Client: The target is a DUF4232 domain-containing protein from Micromonospora, possibly just one domain of it: MRIILQNRGDQACWLQGYPGVDGLDRAGRTLAHAKRTPHGYLGGIRGDEPARVLLAPGELASALVEALAFRAGDGGACEPYASLLVTAPDETRSVRLRWSTDGCSALEVHPVVAGTTGRSG

The starting nanobody, numbered sequentially along the chain, is: EVQLVESGGGLVQPGGSLRLSCAASGRTSSIYFMAWFRQAPGQEREFVAGIFSLGGATLYADSVRGRFTNSRDNSKNTLYLQMNSLRAEDTAVYYCAASTRTGPFIEGAEDFFNYWGQGTLVTVSS

Computed backbone of the complex, before any changes:
């Protein structure tokens, strides 16, 4: 799953690092804070250090979010997150959006990269 | 308030093409992002394609990348979806959606969208 960010300002801006991502239940309670990992099964960045991303007005950045559809330890069933709470890097406002997949454990988020793929390569 | 009206749905053979239109009216200057979603019978509604108002950048679901083209005519406040190389699995009701939200978008998250059209049926069958 991809998080997409746009510079809506009239001047260039920098992004670096990881979006904040929390997995929530149907009542809006926090079940998990996404682990910040440079890459995972779906991709991410090549190295370990997030690069700065320069966005001109209207340009896009993206990050990957992934989770397992079973409990990480024993492979048992678990209830999927109902929604994610997402915060752009260096911002304090969060957006709550419905989680439409069966991910329920081992929630991870990867660094922001330029473009829409969530991958630097 | 914004109203969205889809048109252009119909019956088409596999491998064919179809162009959908979404006319937007009302307070359209506040629209940040417009998208197409689709829902096949018995399936959850899924994201197809989107376009940002600023800069015109586009986003596609992997299942349609390379086959569908999203575009916008700002003078008519109309969103288009050119669908080429159609397949049976593209059969669905296609919905136009618009958002005034400025925060991060998560691909496929319907909660991001404030306004929805009524849908237009596309059937791909021989």
């Amino acid at each position: 799953m991809r998080i997409i960010l746009q510079n809506r300002g009239d001047q260039a801006c920098w992004l670096q690092g990881y979006p904040g991502v929390d997995g929530l239940d149907r009542a809006g309670r926090t079940l998990a804070h996404a682990k910040r990992t440079p890459h995972g099964y779906l991709g991410g960045i090549r190295g370990d250090e997030p690069a700065r991303v320069l966005l001109a007005p209207g340009e896009l950045a993206s990050a990957l979010v992934e989770a397992l559809a079973f409990r990480a330890g024993d492979g048992g069933a678990c209830e999927p997150y109902a929604s994610l709470l997402v915060t752009a890097p260096d911002e304090t406002r969060s957006v709550r959006l419905r989680w439409s997949t069966d991910g329920c454990s081992a929630l991870e988020v990867h660094p922001v990269v330029a473009g829409t793929t969530g991958r630097s390569g | 308030e914004v109203q969205l009206v889809e048109s252009g749905g119909g019956l088409v053979q596999p491998g064919g093409s179809l162009r959908l239109s979404c006319a937007a009216s009302g307070r359209t200057s506040s629209i940040y992002f417009m998208a197409w979603f689709r829902q096949a019978p018995g399936q959850e509604r899924e994201f197809v394609a989107g376009i940002f108002s600023l800069g015109g950048a586009t986003l596609y679901a992997d299942s349609v990348r390379g086959r569908f083209t999203n575009s916008r005519d700002n003078s008519k406040n109309t969103l288009y979806l050119q669908m080429n190389s159609l397949r049976a699995e593209d059969t669905a009701v296609y919905y136009c959606a618009a958002s005034t939200r400025t925060g991060p978008f998560i691909e496929g998250a319907e909660d991001f969208f404030n306004y929805w059209g009524q849908g237009t049926l596309v059937t791909v069958s021989s």

Consultant: Every structure and effect on binding here is computed rather than measured, from a model's assessment of the predicted interface.

Client: The first candidate changes binder Leu59 to Phe. How does it fare?

Consultant: Leu59, in CDR2, rests against target Ile4 and Thr116. The candidate ranks far worse than its parent, the starting design, and has no reliable pose. A rigid ring may fit poorly here.

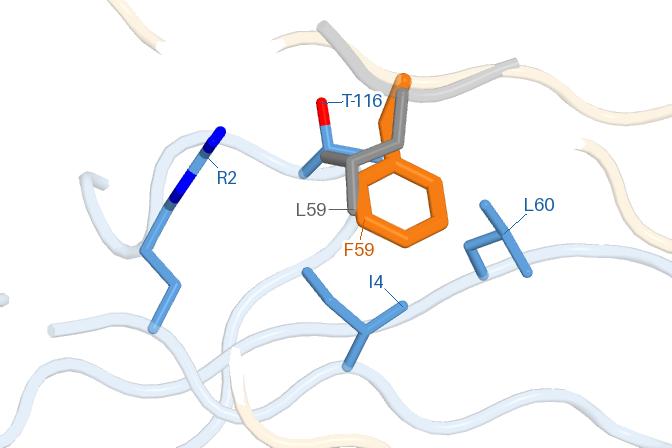
Leu59 to Phe near target Arg2, Ile4, Leu60 and Thr116, with the old side chain gray, the new one orange and target residues blue. These views use one predicted model apiece and draw its polar contacts as dashes; only those that persist from model to model count as bonds in the text.

Client: And Leu59 to Gln?

Consultant: This alters the same contact with target Ile4 and Thr116, and also ranks far worse, with an uncertain placement. Glutamine is polar, so the site probably needs leucine's hydrophobicity as well as its shape.

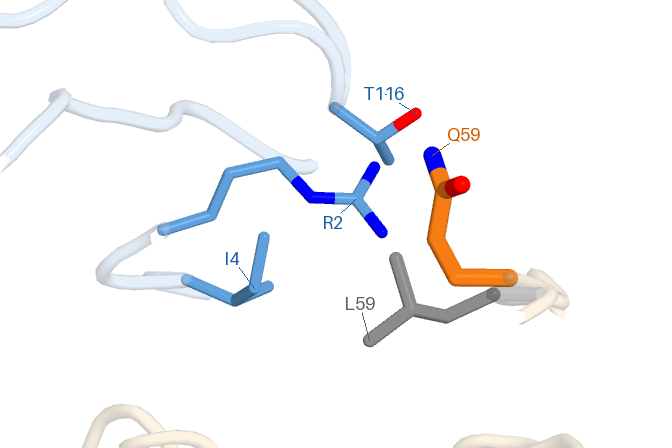
Leu59 to Gln, overlaid on the parent's pose, near target Arg2, Ile4 and Thr116.

Client: What about Gly108 to Asp, in CDR3?

Consultant: Gly108 only grazes target Ser100. The candidate ranks far worse, and no dependable complex emerges. The loop may need glycine's small size or backbone freedom.

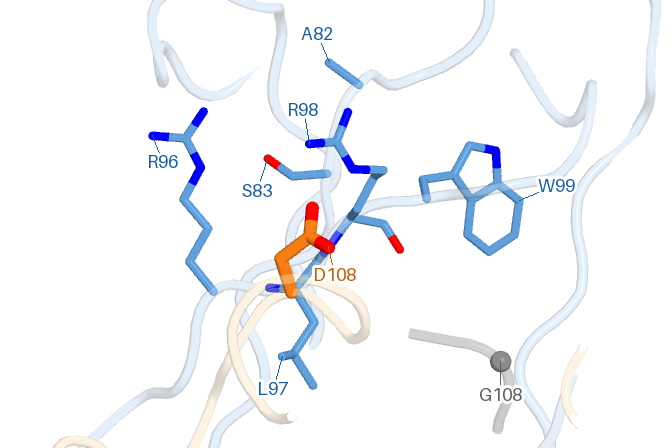
Gly108 to Asp, overlaid on the parent's pose, near target Arg96, Leu97, Arg98 and Trp99.

Client: Suppose Pro104 to Lys comes with Ile106 to Ser.

Consultant: In CDR3, Pro104 lies against target Leu5, Val86 and Val95, and Ile106 against target Met1, Leu84, Val86 and Leu97. The pair ranks far worse, without a trustworthy pose. Charged and polar groups probably suit this hydrophobic patch badly, though either substitution could be responsible.

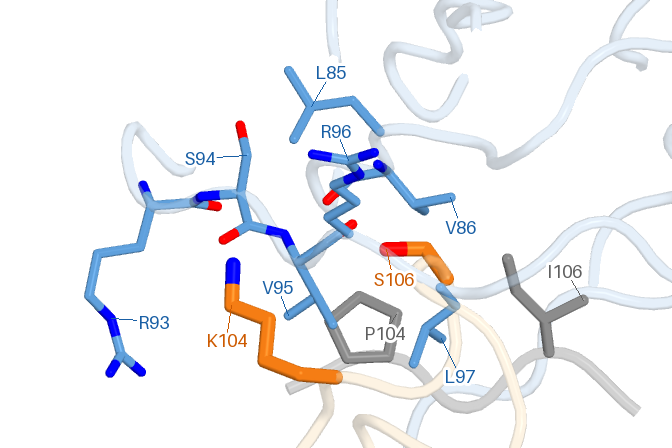
Pro104 to Lys and Ile106 to Ser, overlaid on the parent's pose, near target Val86, Val95 and Leu97.

Client: How does Gly108 to Thr do?

Consultant: It replaces the glycine skimming target Ser100 and ranks far worse, with no settled pose. Threonine is neutral, so charge alone seems not to be the trouble at this position.

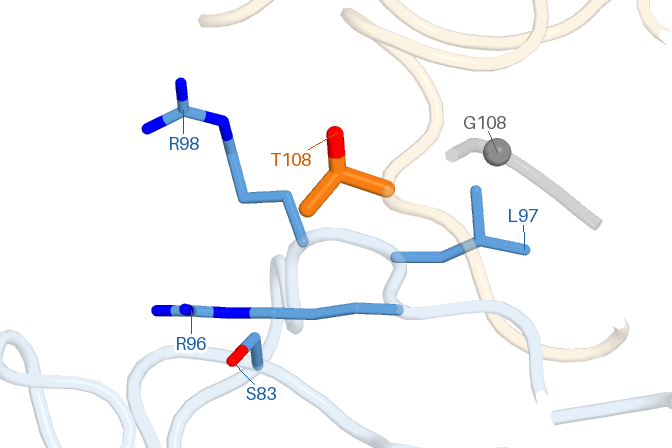
Gly108 to Thr, overlaid on the parent's pose, near target Ser83, Arg96, Leu97 and Arg98.

Client: And Ile106 to Ala by itself?

Consultant: Ile106 covers target Met1, Leu84, Val86 and Leu97. With alanine the design ranks far worse and cannot be placed reliably. A lone methyl group is probably too small to fill that space.

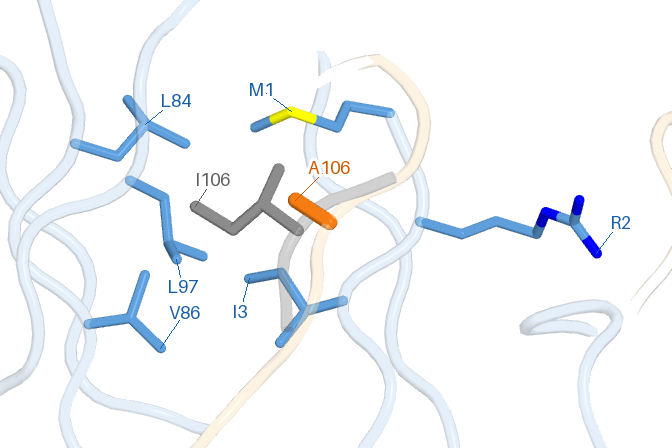
Ile106 to Ala near target Met1, Leu84, Val86 and Leu97.

Client: What happens with Thr102 to Ser plus Pro104 to Ala?

Consultant: Thr102, in CDR3, leans on target Arg8, and Pro104 on target Leu5, Val86 and Val95. This one ranks worse. Both smaller residues merely brush the target, so looser packing is a likely cause, though their shares cannot be separated.

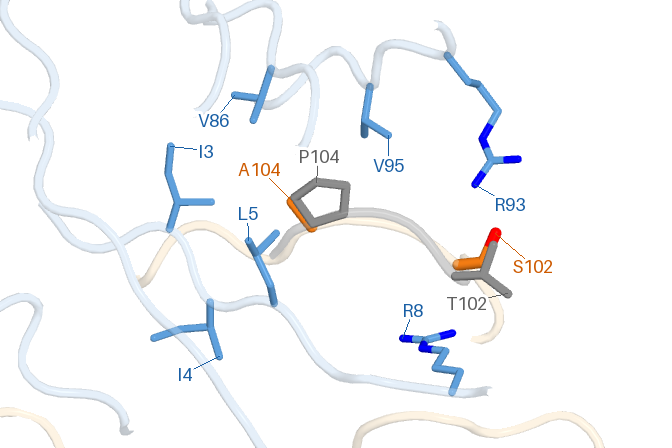
Thr102 to Ser and Pro104 to Ala near target Leu5, Arg8, Val86 and Val95.

Client: What about Ile106 to Leu?

Consultant: This again replaces the isoleucine against target Met1, Leu84, Val86 and Leu97. It ranks better and becomes the parent. Leucine keeps those contacts except Val86, so the contacts alone don't explain the gain. Its different branching may settle more comfortably while preserving hydrophobic bulk.

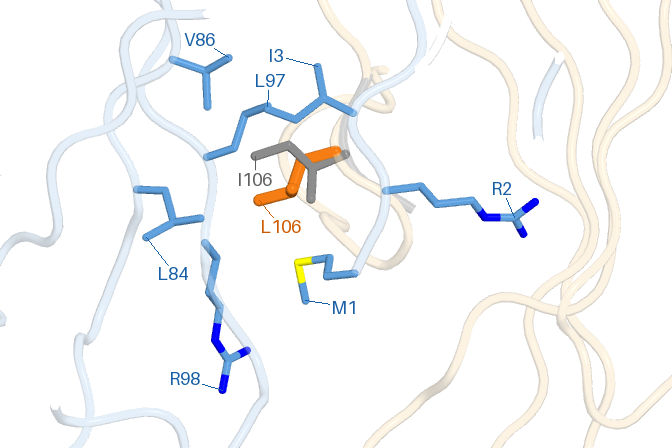
Ile106 to Leu near target Met1, Leu84, Val86 and Leu97.

Client: How about Phe52 to Trp with Ala109 to Ser?

Consultant: Phe52, in CDR2, lies over target Ile4, Gln6 and Leu60, while Ala109, in CDR3, meets target Leu97. Together the substitutions rank better, and both carry forward. Trp52 keeps the same partners, and Ser109 lightly touches target Leu97 and Arg98. The broader ring may cover its patch more fully, but neither change is assessed alone.

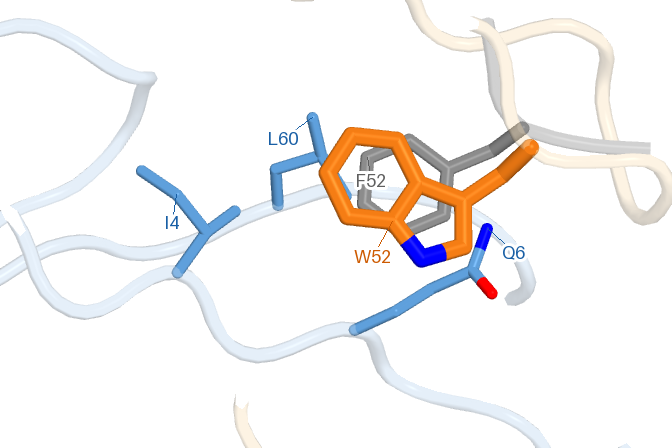
Phe52 to Trp near target Ile4, Gln6 and Leu60.

Client: And Gly108 to His?

Consultant: The glycine still just grazes target Ser100. Histidine ranks far worse and yields no credible pose. Three quite different replacements behave alike, suggesting that the loop depends on glycine itself.

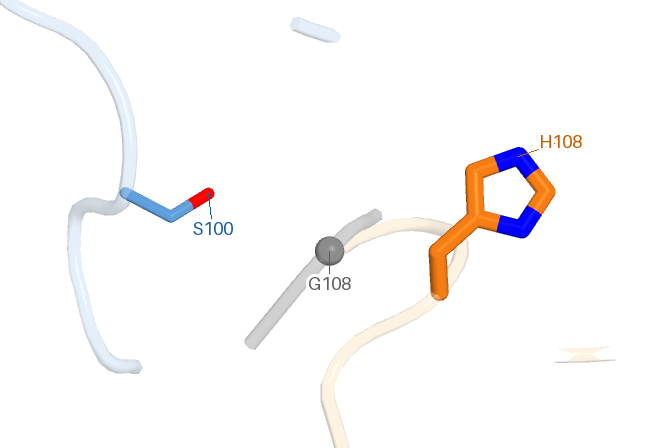
Gly108 to His near target Ser100.

Client: What if Leu54 to Thr accompanies Leu59 to Phe?

Consultant: Leu54, in CDR2, contacts target Gln6, Arg8 and Gly58, with a backbone hydrogen bond to Gln6. Leu59 sits on target Ile4 and Thr116. The combination ranks far worse. Thr54 keeps the hydrogen bond but loses the packing. Phe59 retains leucine's partners and adds target Arg2, which also gains a salt bridge from binder Asp62 and a hydrogen bond from binder Glu107. These extras evidently don't compensate. Lost packing may contribute, but Phe59 also fares badly alone.

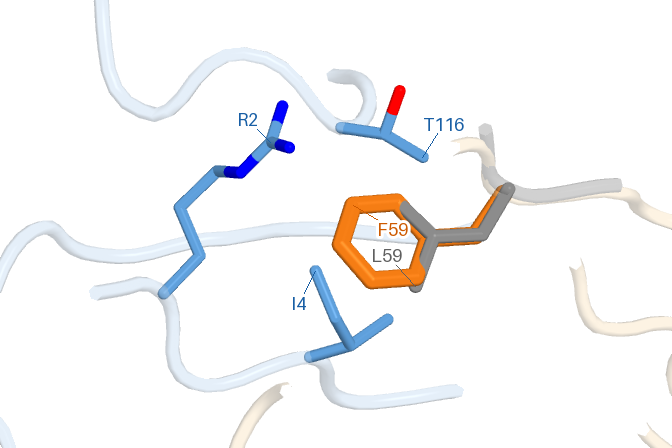
Leu59 to Phe near target Arg2, Ile4 and Thr116.

Client: And Leu59 to Phe with Pro104 to Lys?

Consultant: Leu59 contacts target Ile4 and Thr116, and Pro104 target Leu5, Val86 and Val95. The result ranks far worse, its pose unresolved. A charge among hydrophobic residues is plausibly costly, although Phe59 could account for the drop.

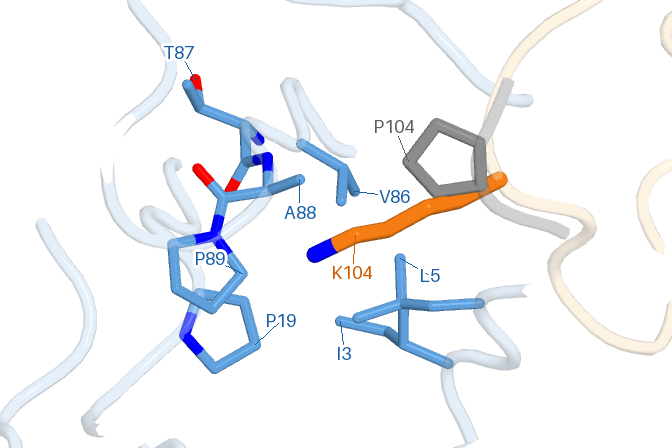
Pro104 to Lys, overlaid on the parent's pose, near target Ile3, Leu5 and Val86.

Client: What does Arg101 to Phe do?

Consultant: Arg101, in CDR3, has only glancing contact with target Arg96 and Leu97. The candidate ranks worse. Phe101 finds no lasting partner, binder Pro104 loses target Val95, and binder Asp111 loses its hydrogen bond to the target Arg98 backbone. The arginine may help hold the loop in shape.

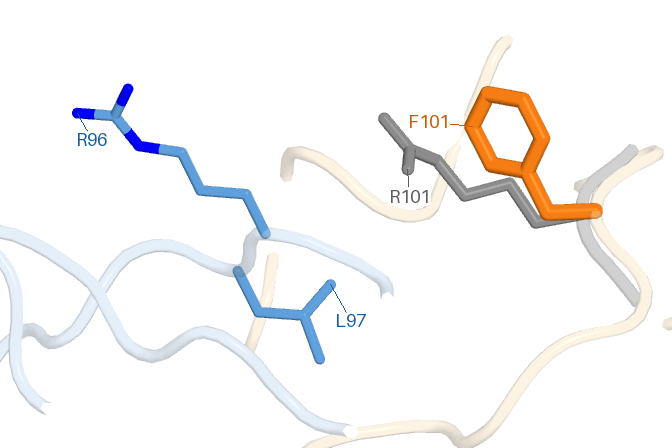
Arg101 to Phe near target Arg96 and Leu97.

Client: How about Tyr32 to His with Asp111 to Asn?

Consultant: In the parent, Tyr32 of CDR1 rests on target Arg8. Asp111 of CDR3 lies against target Leu97 and Arg98, hydrogen bonding to the latter's backbone. This pair ranks better, giving a new parent. Both positions keep their contacts, while His32 adds a hydrogen bond to target Arg8 and Asn111 one to the target Arg96 backbone. Binder Glu110 also gains a salt bridge with target Arg98. Asparagine can donate hydrogen bonds, unlike charged aspartate, which may help, but the credit cannot be divided.

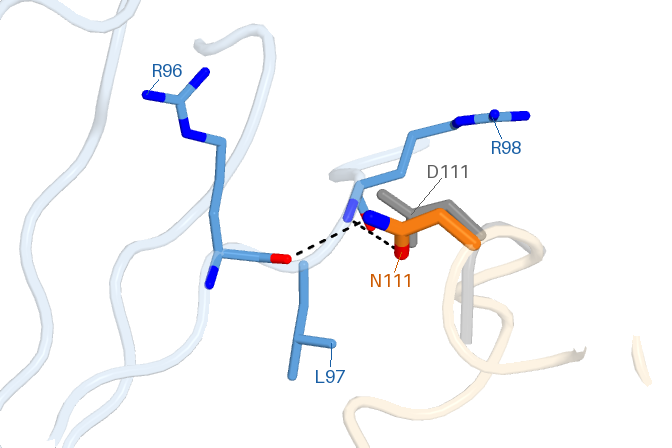
Asp111 to Asn near target Arg96, Leu97 and Arg98.

Client: And Glu107 to Gln?

Consultant: Glu107, in CDR3, engages target Arg2 through packing, a salt bridge and a hydrogen bond between their backbones. Glutamine ranks far worse, leaving the pose in doubt. It is similar in size but neutral, so the charge probably matters.

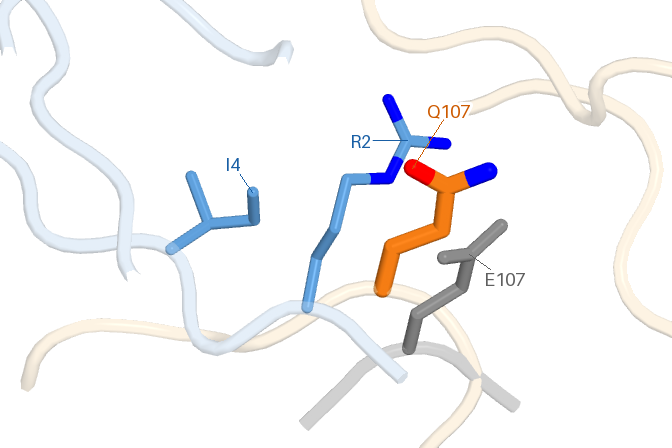
Glu107 to Gln, overlaid on the parent's pose, near target Arg2 and Ile4.

Client: What about Leu54 to Pro with Glu107 to Ser?

Consultant: Leu54 contacts target Gln6, Arg8 and Gly58, and Glu107 pairs with target Arg2. This candidate ranks far worse, with no convincing placement. Serine cannot form the salt bridge, and proline may disturb the backbone hydrogen bond to target Gln6. Either might suffice.

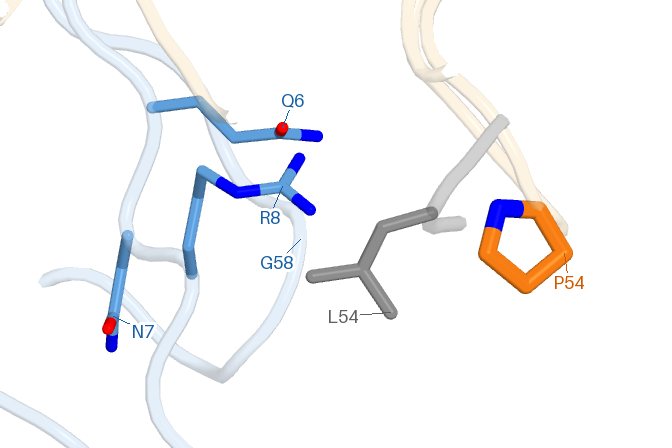
Leu54 to Pro, overlaid on the parent's pose, near target Gln6, Arg8 and Gly58.

Client: And Ala57 to Ile with Thr102 to Ile?

Consultant: Ala57, in CDR2, touches target Leu60, and Thr102 touches target Arg8. The design ranks worse. Both isoleucines keep those partners, so the contacts offer no explanation, though the added bulk may fit awkwardly.

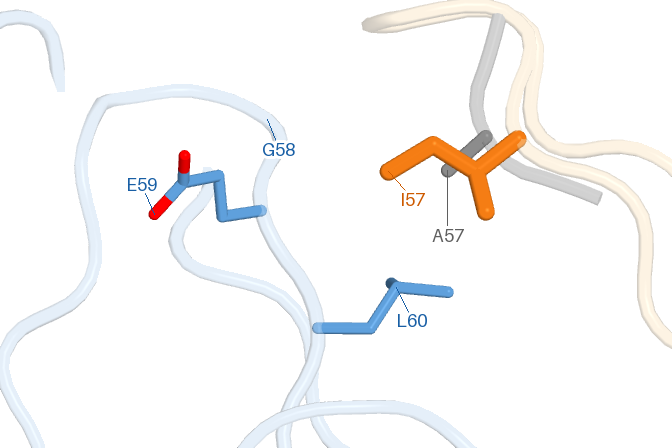
Ala57 to Ile near target Gly58, Glu59 and Leu60.

Client: How does Ala57 to Val do with Leu59 to Pro?

Consultant: Ala57 meets target Leu60, and Leu59 meets target Ile4 and Thr116. It ranks far worse and lacks a reliable pose. Proline may distort the backbone and shorten the reach toward the target, though valine could contribute.

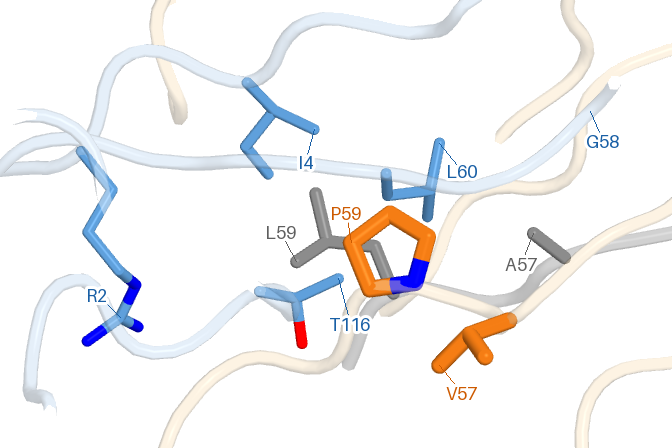
Ala57 to Val and Leu59 to Pro, overlaid on the parent's pose, near target Ile4, Leu60 and Thr116.

Client: Which design comes out best overall?

Consultant: The one carrying Tyr32 to His, Phe52 to Trp, Ile106 to Leu, Ala109 to Ser and Asp111 to Asn. It ranks far better than the start, and its interface is confidently predicted: EVQLVESGGGLVQPGGSLRLSCAASGRTSSIHFMAWFRQAPGQEREFVAGIWSLGGATLYADSVRGRFTNSRDNSKNTLYLQMNSLRAEDTAVYYCAASTRTGPFLEGSENFFNYWGQGTLVTVSS

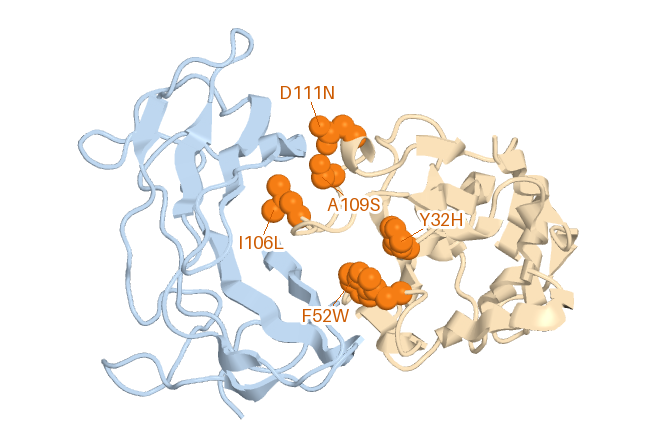
The whole final complex, with the target pale blue, the binder pale orange and side chains differing from the start as orange spheres.

Client: So what does this target want from a binder?

Consultant: The predictions favor a CDR3 that pairs its backbone with a target strand, binder Phe105 to target Ile4 and binder Glu107 to target Arg2, with the negative charge at 107 kept. Binder Pro104 and Leu106 supply hydrophobic packing on target Met1, Leu5, Leu84, Val86 and Leu97. In CDR2, the preference is for an aromatic ring at 52, leucines at 54 and 59, and a small residue at 57.

Polar groups complete the modelled interface: binder His32 hydrogen bonds to target Arg8, and binder Ser109, Glu110 and Asn111 engage target Arg98, with Asn111 also reaching target Arg96. Several of these preferences rest on paired substitutions and remain tentative.

The predictions argue against small or polar replacements at binder positions 104 and 106, neutralizing Glu107, and exchanging Leu59. They also favor keeping Gly108 and Arg101, which hardly touch the target but may shape the loop that does.